Client: Which surface of the YlbE-like protein from Aeribacillus does my antibody Fv cover?

Target: MRKDLYLYIQQNPLLKQYIREKPYWYRTLTRHPEFLEKMEISMANDYYLTLPHKIEKFSNSIQMMSMMLAMLQAFREN

Starting Fv: VH: EVKLVESEGGLVQPGSSMKFSCTASGFVFFLAYMAWVRQVPGKGLEWVANINADGNETDYLDSLKSRFIISRDNAKNILYLQMSSLKSEDTATYYCARIMYNGAFKYWGQGTTLTVSS VL: DIVMTQSQKFMSTSVGDRVSVTCKASQNIDDYLAWYQQKPGQSPKALIYSASTRQSGVPDRFTGSGSGTDFTLTINNVQSEDLAYFCQQVYSLPLTFGGGTKLEIK

This is the structural model for those sequences.
């Protein structure tokens, strides 16, 4: 993976966590760095960050992780 | 489709203040590093300011640092540029842009024109 | 500050020609260079990043080359809409642009 792309991902806590959960993105972005925006969209969808009224609170990674955890717990119980 | 739409420009007198907004869609705005770039018609481009994803790190062209403030509202997907103590040399078209990890400005708004004239 | 110099402000050409636009940096910037196209009345459009990598959707008639201080954008099969080209260093702040090269299509 290119050094500048790696640093960008590591400087963003959500992207850093996401690529750890989905390690196939390391290989994908090494071969196809142009897929970064696809990974960003994939993360936003997987973490349910596309809901309009939730975006206001999603700029803080700690707050985002708390909201994502609550969503996952609700999904699992149903 | 990525869209960046700057607010309406205007004609102002020297010493005035003005605030531009830029509404973003089509990408994950709260992950994006953003910038303002300006252009005098028929002249080159000049970088004005940039801001990181959560808004806590900003950089400015040194000559503008005391008068211009970049900010963002990630809940509304809006980038801002607050300009004060405007001078005739600030007359330009102002572009909102996304900075990618490689430093390139991949997405640009349509531009908004500020004219500072007595 | 890193000064980006595009020594040719204007270049005359014809549709179908091959042209080369040059850009020089005042110090080594490795491959941290971007190229942009601008048509009259429009915002800049990203063409090349990392000196030689095309942005998604950019035709292969645009080729970037060079590293260090000397960079070239080669445009094959010039089109009637190919008008102005700017380089930019992304090595260090302040981010700086070349003065631009305008193609005059005959």
């Amino acid at each position: 993976m290119r050094k500048d792309l790696y640093l960008y991902i590591q400087q963003n806590p959500l992207l850093k966590q996401y690529i750890r959960e989905k390690p196939y993105w390391y290989r994908t972005l090494t071969r196809h760095p142009e897929f970064l925006e696809k990974m960003e969209i994939s993360m936003a969808n997987d973490y349910y960050l596309t809901l309009p009224h939730k975006i206001e609170k999603f700029s803080n990674s700690i707050q985002m992780m708390s909201m994502m955890l609550a969503m996952l717990q609700a999904f699992r119980e149903n | 489709e990525v869209k960046l739409v700057e607010s309406e420009g205007g004609l102002v007198q020297p010493g005035s203040s003005m605030k531009f907004s830029c509404t973003a869609s089509g990408f994950v705005f709260f992950l994006a590093y953003m910038a303002w770039v300006r252009q005098v018609p028929g002249k080159g481009l000049e970088w004005v300011a940039n801001i990181n994803a959560d808004g806590n790190e900003t950089d400015y062209l040194d000559s503008l640092k005391s008068r211009f403030i970049i900010s963002r509202d990630n809940a509304k997907n809006i980038l801002y540029l607050q300009m004060s103590s405007l001078k005739s040399e600030d007359t330009a078209t102002y572009y909102c842009a996304r900075i990618m990890y490689n430093g390139a400005f991949k997405y640009w708004g349509q531009g908004t024109t500020l004219t500072v004239s007595s | 500050d890193i000064v980006m110099t595009q020594s040719q402000k204007f270049m005359s050409t014809s549709v179908g020609d091959r042209v080369s636009v040059t850009c020089k940096a005042s110090q080594n910037i490795d491959d941290y260079l971007a190229w942009y196209q601008q048509k009259p009345g429009q915002s800049p459009k990203a063409l090349i990043y990392s000196a030689s990598t095309r942005q998604s959707g950019v035709p292969d008639r645009f080729t970037g080359s060079g590293s260090g201080t000397d960079f070239t954008l080669t445009i094959n099969n010039v089109q009637s809409e190919d008008l102005a080209y700017f380089c930019q260093q992304v090595y260090s702040l302040p981010l700086t642009f070349g003065g631009g090269t305008k193609l005059e299509i005959k």

Consultant: A mostly helical one, combining target Y8, several leucines and the acidic E37 and E40. The heavy chain makes nearly all the contacts. Numbering is sequential along each chain. All structures and outcomes here are computed, not measured, so real binding may differ.

Client: What does heavy-chain Y101E + light-chain Y49H do?

Consultant: It is predicted to impair binding severely. Y101, in CDR-H3, lies against target D4, L5, Y8 and L36, while framework Y49 grazes target R2. The mutant has no reliable placement. Glutamate may suit that largely nonpolar patch poorly, but either mutation could be responsible.

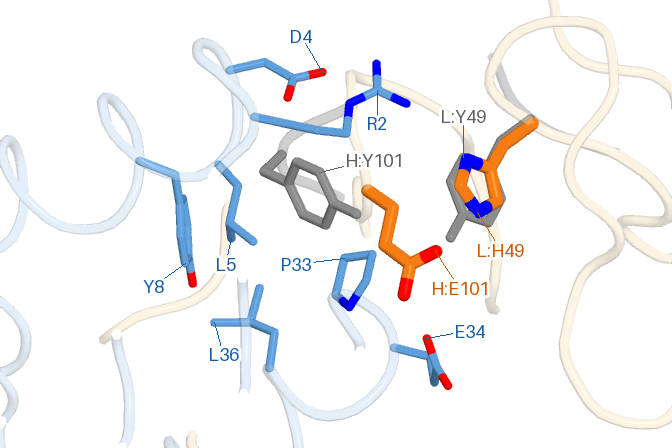
Heavy-chain Y101E + light-chain Y49H overlaid on the earlier pose near target R2, D4, L5 and Y8, with old side chains gray, new ones orange and target residues blue. In every panel, a dashed line is a polar contact in that particular model; the discussion ignores those that don't recur across predictions.

Client: And light-chain Y32E?

Consultant: Predicted binding is about unchanged. Neither residue at this CDR-L1 position holds a steady contact. The pose shifts, bringing heavy-chain S25, V28 and F30 against target N78, F75 and M71 respectively, without benefit. The starting design remains the incumbent.

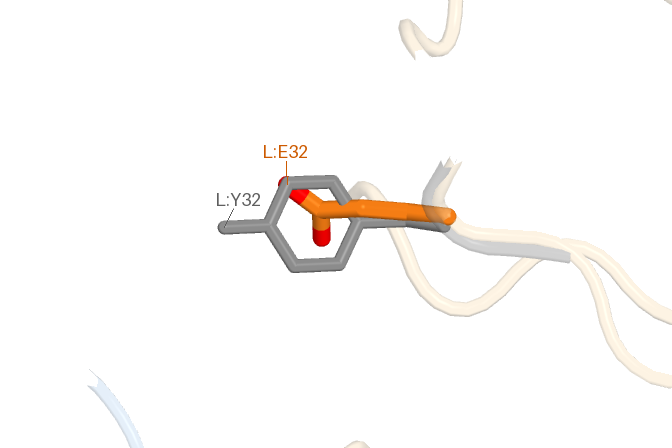
Light-chain Y32E, with the old binder overlaid on the new pose and no target residue nearby.

Client: What about heavy-chain L31V?

Consultant: This mutant is expected to be a much stronger binder and becomes the incumbent. In CDR-H1, valine keeps leucine's backbone hydrogen bond to target Y8 and its contacts with L15 and E40, adding N12. The shorter side chain may let the Fv settle better: the pose shifts, heavy-chain Y33 meets target Y8, and heavy-chain R98 gains a salt bridge to target E37.

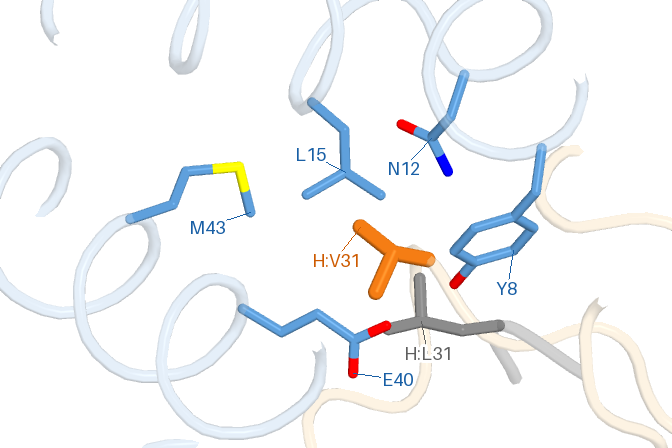
Heavy-chain L31V beside target Y8, N12, L15 and E40.

Client: Heavy-chain V28I + A32V?

Consultant: Together they are predicted to impair binding greatly. Within CDR-H1, V28 rests on target E40, I41 and A44, and A32 brushes target Y8. Both side chains grow, so crowding is plausible, but the mutant's position is too uncertain to tell.

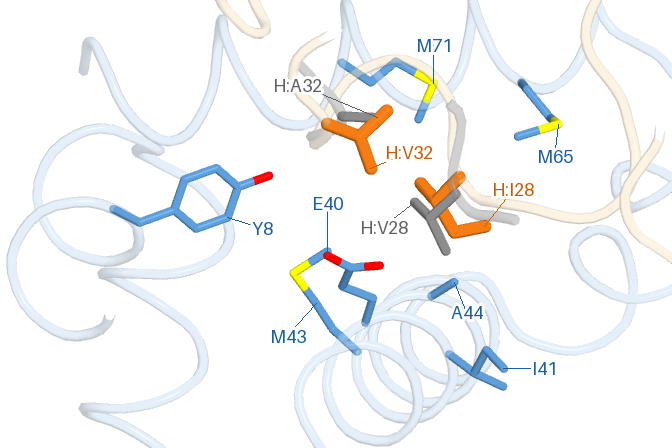
Heavy-chain V28I + A32V near target Y8, E40, I41 and A44.

Client: How does heavy-chain F30L fare?

Consultant: Binding is predicted to stay about level, so the incumbent stands. Phenylalanine touches target L14 and M43; leucine keeps only L14, and the shifted pose separates heavy-chain V31 from target N12. A ring seems dispensable at this CDR-H1 position.

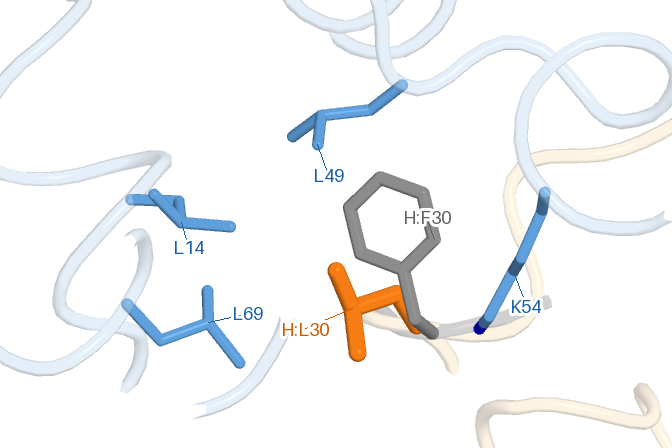
Heavy-chain F30L near target L14 and L49, with the old binder overlaid on the new pose.

Client: Heavy-chain V28W + Y33L?

Consultant: Expect a far weaker binder, with no dependable docking. Tryptophan may be too bulky for valine's place against target E40, I41 and A44. Leucine also replaces a tyrosine that touches target Y8 and hydrogen-bonds to Q11, so the cause is unresolved.

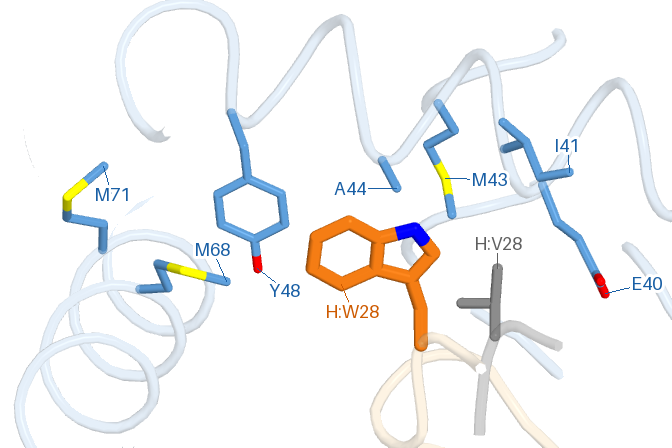
Heavy-chain V28W near target E40, I41 and A44.

Client: What happens with heavy-chain Y101L?

Consultant: By itself, it is predicted to impair binding drastically. Tyrosine spans target D4, L5, Y8 and L36, whereas leucine yields no credible complex. Hydrophobicity alone seems insufficient; the patch probably needs a broad, flat ring.

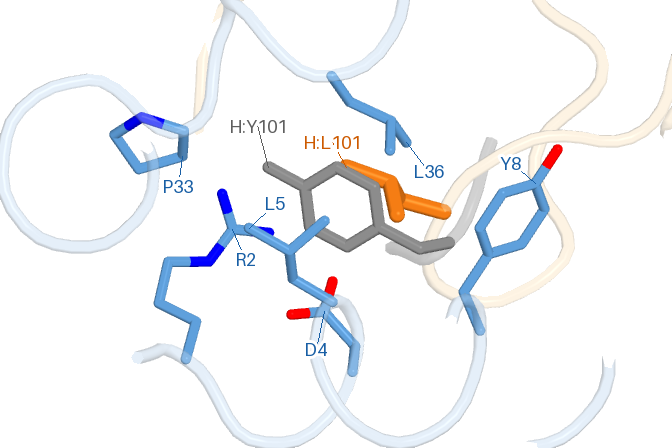
Heavy-chain Y101L among target D4, L5, Y8 and L36.

Client: And heavy-chain A53K?

Consultant: That is expected to give a weaker binder. In CDR-H2, alanine only skims target N12, while lysine presses against it. The pose shifts and heavy-chain R98 loses its salt bridge to target E37, perhaps outweighing the added contact.

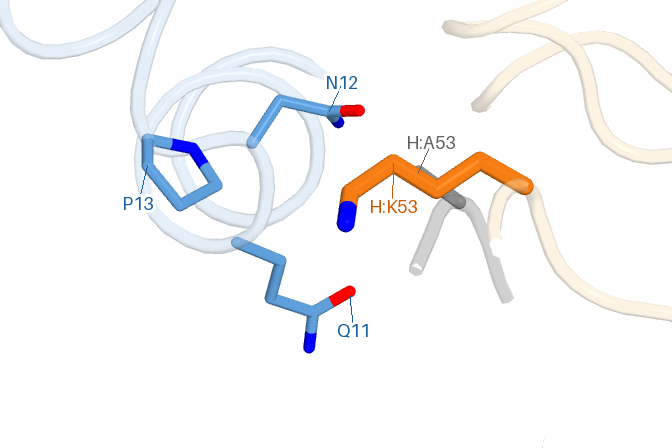
Heavy-chain A53K beside target Q11, N12 and P13.

Client: Heavy-chain A32F + Y107H?

Consultant: A large loss of binding is predicted, with no trustworthy pose. Phenylalanine adds bulk where alanine just reaches target Y8. Histidine may be too short to reproduce the hydrogen bond and packing between CDR-H3's Y107 and target E37. Either could matter.

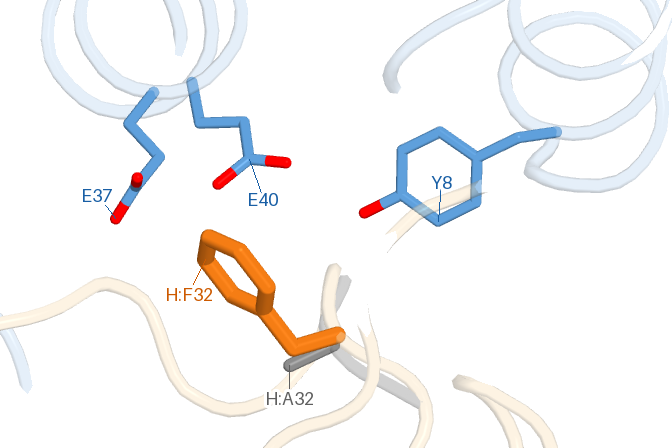
Heavy-chain A32F overlaid on the earlier pose near target Y8, E37 and E40.

Client: What of heavy-chain Y101S + Y107R?

Consultant: This pair is expected to make a much weaker binder, which cannot be placed reliably. Arginine could in principle take over Y107's partner, target E37, but serine cannot cover Y101's patch around target L5 and L36. That fits the Y101L result, though it doesn't clear Y107R.

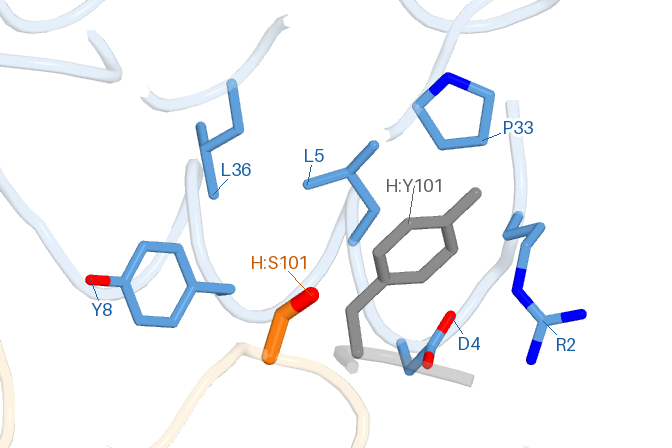
Heavy-chain Y101S near target D4, L5, Y8 and L36.

Client: Heavy-chain R98K + Y101F?

Consultant: The combination is predicted to impair binding. Phenylalanine keeps tyrosine's contacts and adds target P33. In CDR-H3, R98 hydrogen-bonds to target Y8 and pairs with E37 and E40; lysine retains only E37. As the pose shifts, light-chain Y32 reaches target D4 and heavy-chain M100 leaves target E37. Losing arginine's forked, multi-donor tip is a plausible cause, but is not isolated.

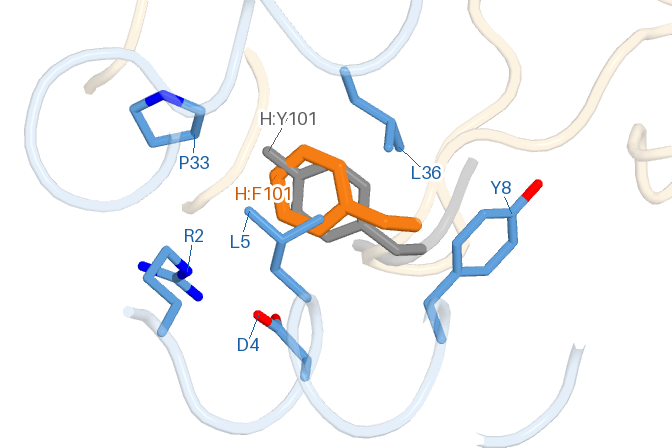
Heavy-chain Y101F among target L5, Y8, P33 and L36.

Client: Heavy-chain F30Y + Y33N?

Consultant: These are predicted to improve binding, and both join L31V in the incumbent. Y30 keeps target L14 and M43 and also reaches M67 and M71, whose flexible side chains suit aromatic rings. N33 gives up tyrosine's hydrogen bond to target Q11 and only grazes Y8, while heavy-chain R98 loses target E37. The extra packing may compensate, but neither mutation can be credited separately.

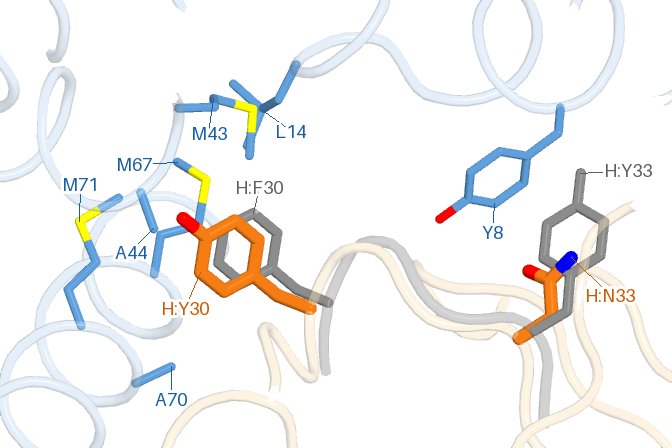
Heavy-chain F30Y + Y33N near target Y8, L14, M43, M67 and M71.

Client: Heavy-chain N102K + light-chain Y49F?

Consultant: The mutant is expected to be a far weaker binder and finds no convincing pose. N102, in CDR-H3, only brushes target D4, as Y49 does target R2. Such faint contacts don't explain the loss.

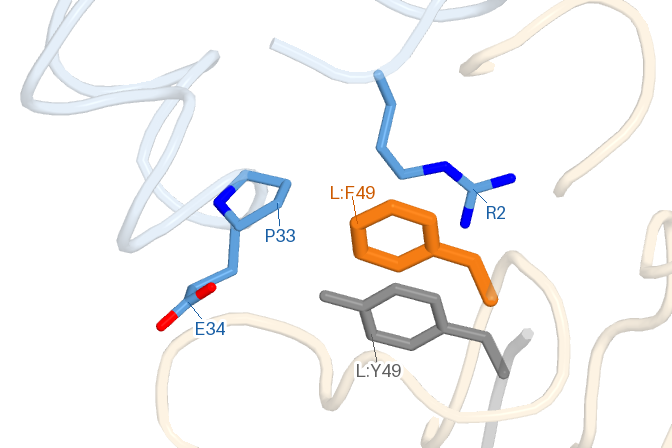
Light-chain Y49F near target R2, P33 and E34.

Client: And heavy-chain N102Y + light-chain V90T?

Consultant: A stronger binder is expected, so both enter the incumbent. Tyrosine, like asparagine, just skims target D4, and neither valine nor threonine in CDR-L3 makes steady contact. The contacts leave this gain unexplained.

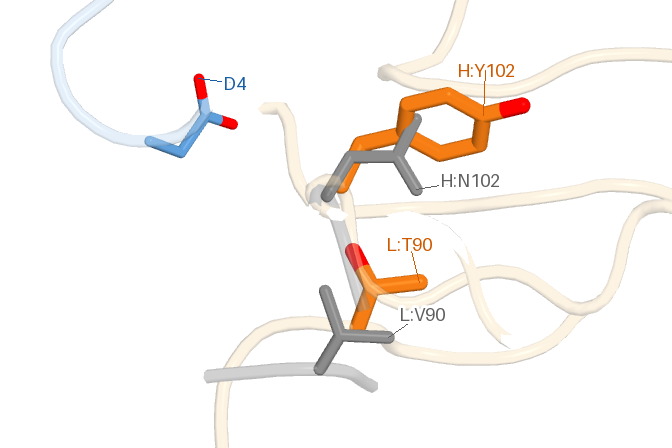
Heavy-chain N102Y + light-chain V90T, with target D4.

Client: What does light-chain Y32E do on this background?

Consultant: Again, predicted binding hardly moves. Neither side chain engages the target steadily, and the incumbent keeps its tyrosine.

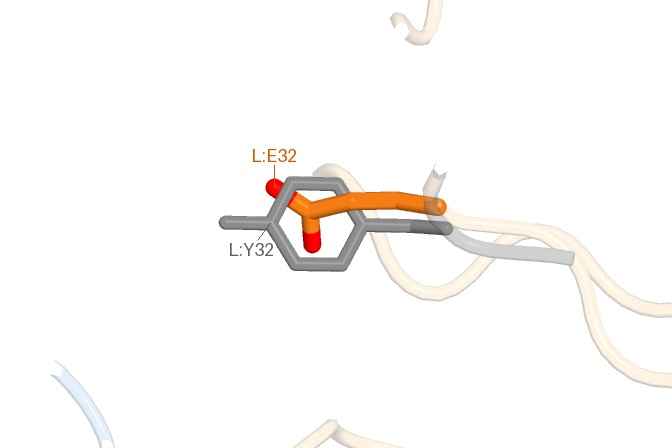
Light-chain Y32E, with no target residue close enough to show.

Client: Heavy-chain V31S + M100R?

Consultant: They are predicted to impair binding heavily, leaving the pose undetermined. Serine could keep the backbone bond to target Y8 but offers little of valine's nonpolar surface to L15. Arginine replaces a CDR-H3 methionine lying against target E37, already paired with heavy-chain K106, so more positive charge may not help.

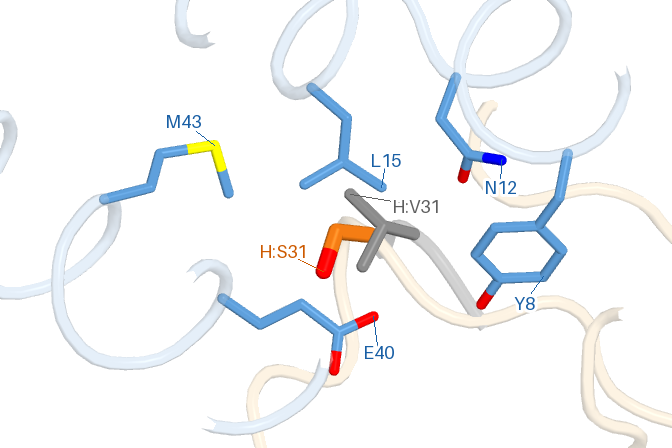
Heavy-chain V31S near target Y8, N12, L15 and E40.

Client: Heavy-chain Y30I + V31Y?

Consultant: Expect a much weaker binder, without a reliable pose. Isoleucine replaces the ring against target L14 and M43, and tyrosine may overfill valine's site by target L15 and E40. The earlier F30L and L31V results suggest V31Y is the problem, without proving it.

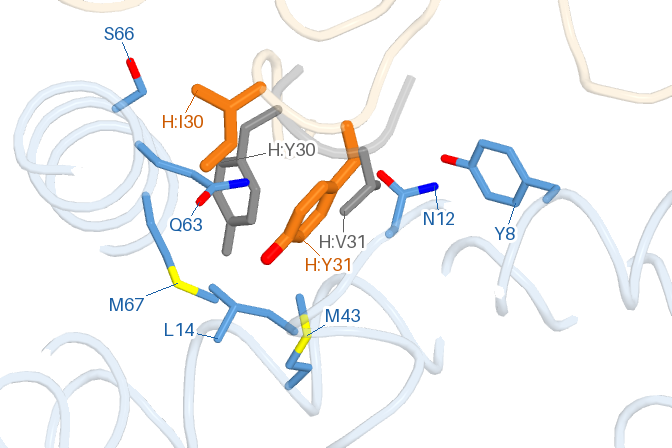
Heavy-chain Y30I + V31Y near target Y8, N12, L14 and M43.

Client: Which design comes out best?

Consultant: The one with heavy-chain F30Y + L31V + Y33N + N102Y and light-chain V90T. It is expected to be a much stronger binder than the start, with a confidently modelled interface.

Final Fv: VH: EVKLVESEGGLVQPGSSMKFSCTASGFVFYVANMAWVRQVPGKGLEWVANINADGNETDYLDSLKSRFIISRDNAKNILYLQMSSLKSEDTATYYCARIMYYGAFKYWGQGTTLTVSS VL: DIVMTQSQKFMSTSVGDRVSVTCKASQNIDDYLAWYQQKPGQSPKALIYSASTRQSGVPDRFTGSGSGTDFTLTINNVQSEDLAYFCQQTYSLPLTFGGGTKLEIK

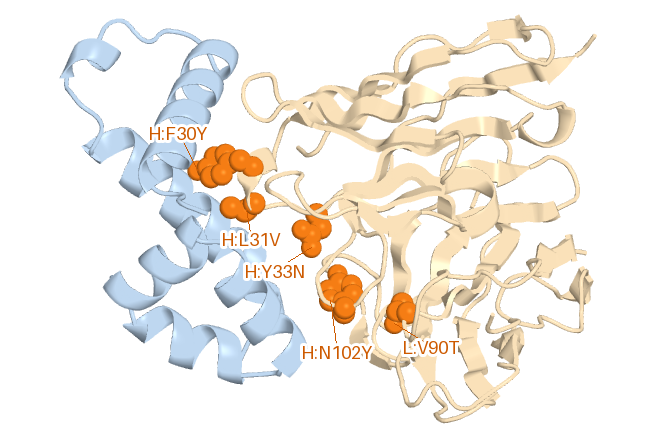
The final complex, with the target pale blue, the binder pale orange and mutated side chains as orange spheres.

Client: So what does this target want from a binder?

Consultant: The predictions favor an aromatic ring at heavy-chain 101, over target D4, L5, Y8 and L36, and compact valine at heavy-chain 31, against target L15 and E40 with its backbone bonded to Y8. Heavy-chain V28 covers target I41 and A44. Heavy-chain 30 suits a sizeable hydrophobic or aromatic residue by target L14 and M43; its methionine contacts at 67 and 71 do not persist.

The acidic patch favors positive charges and hydrogen-bond donors. Heavy-chain R98 bridges to target E40 and bonds to Y8, while heavy-chain K106, Y107 and M100 surround target E37. At the edges, light-chain S50 bonds to target R2 and heavy-chain framework A75 touches target L69.

The predictions argue against nonaromatic residues at heavy-chain 101 and lysine at heavy-chain 53. Larger residues at heavy-chain 28 or 32, serine or tyrosine at 31, and replacements of heavy-chain R98, M100 or Y107 or light-chain Y49 also look risky, though that evidence comes only from paired mutations.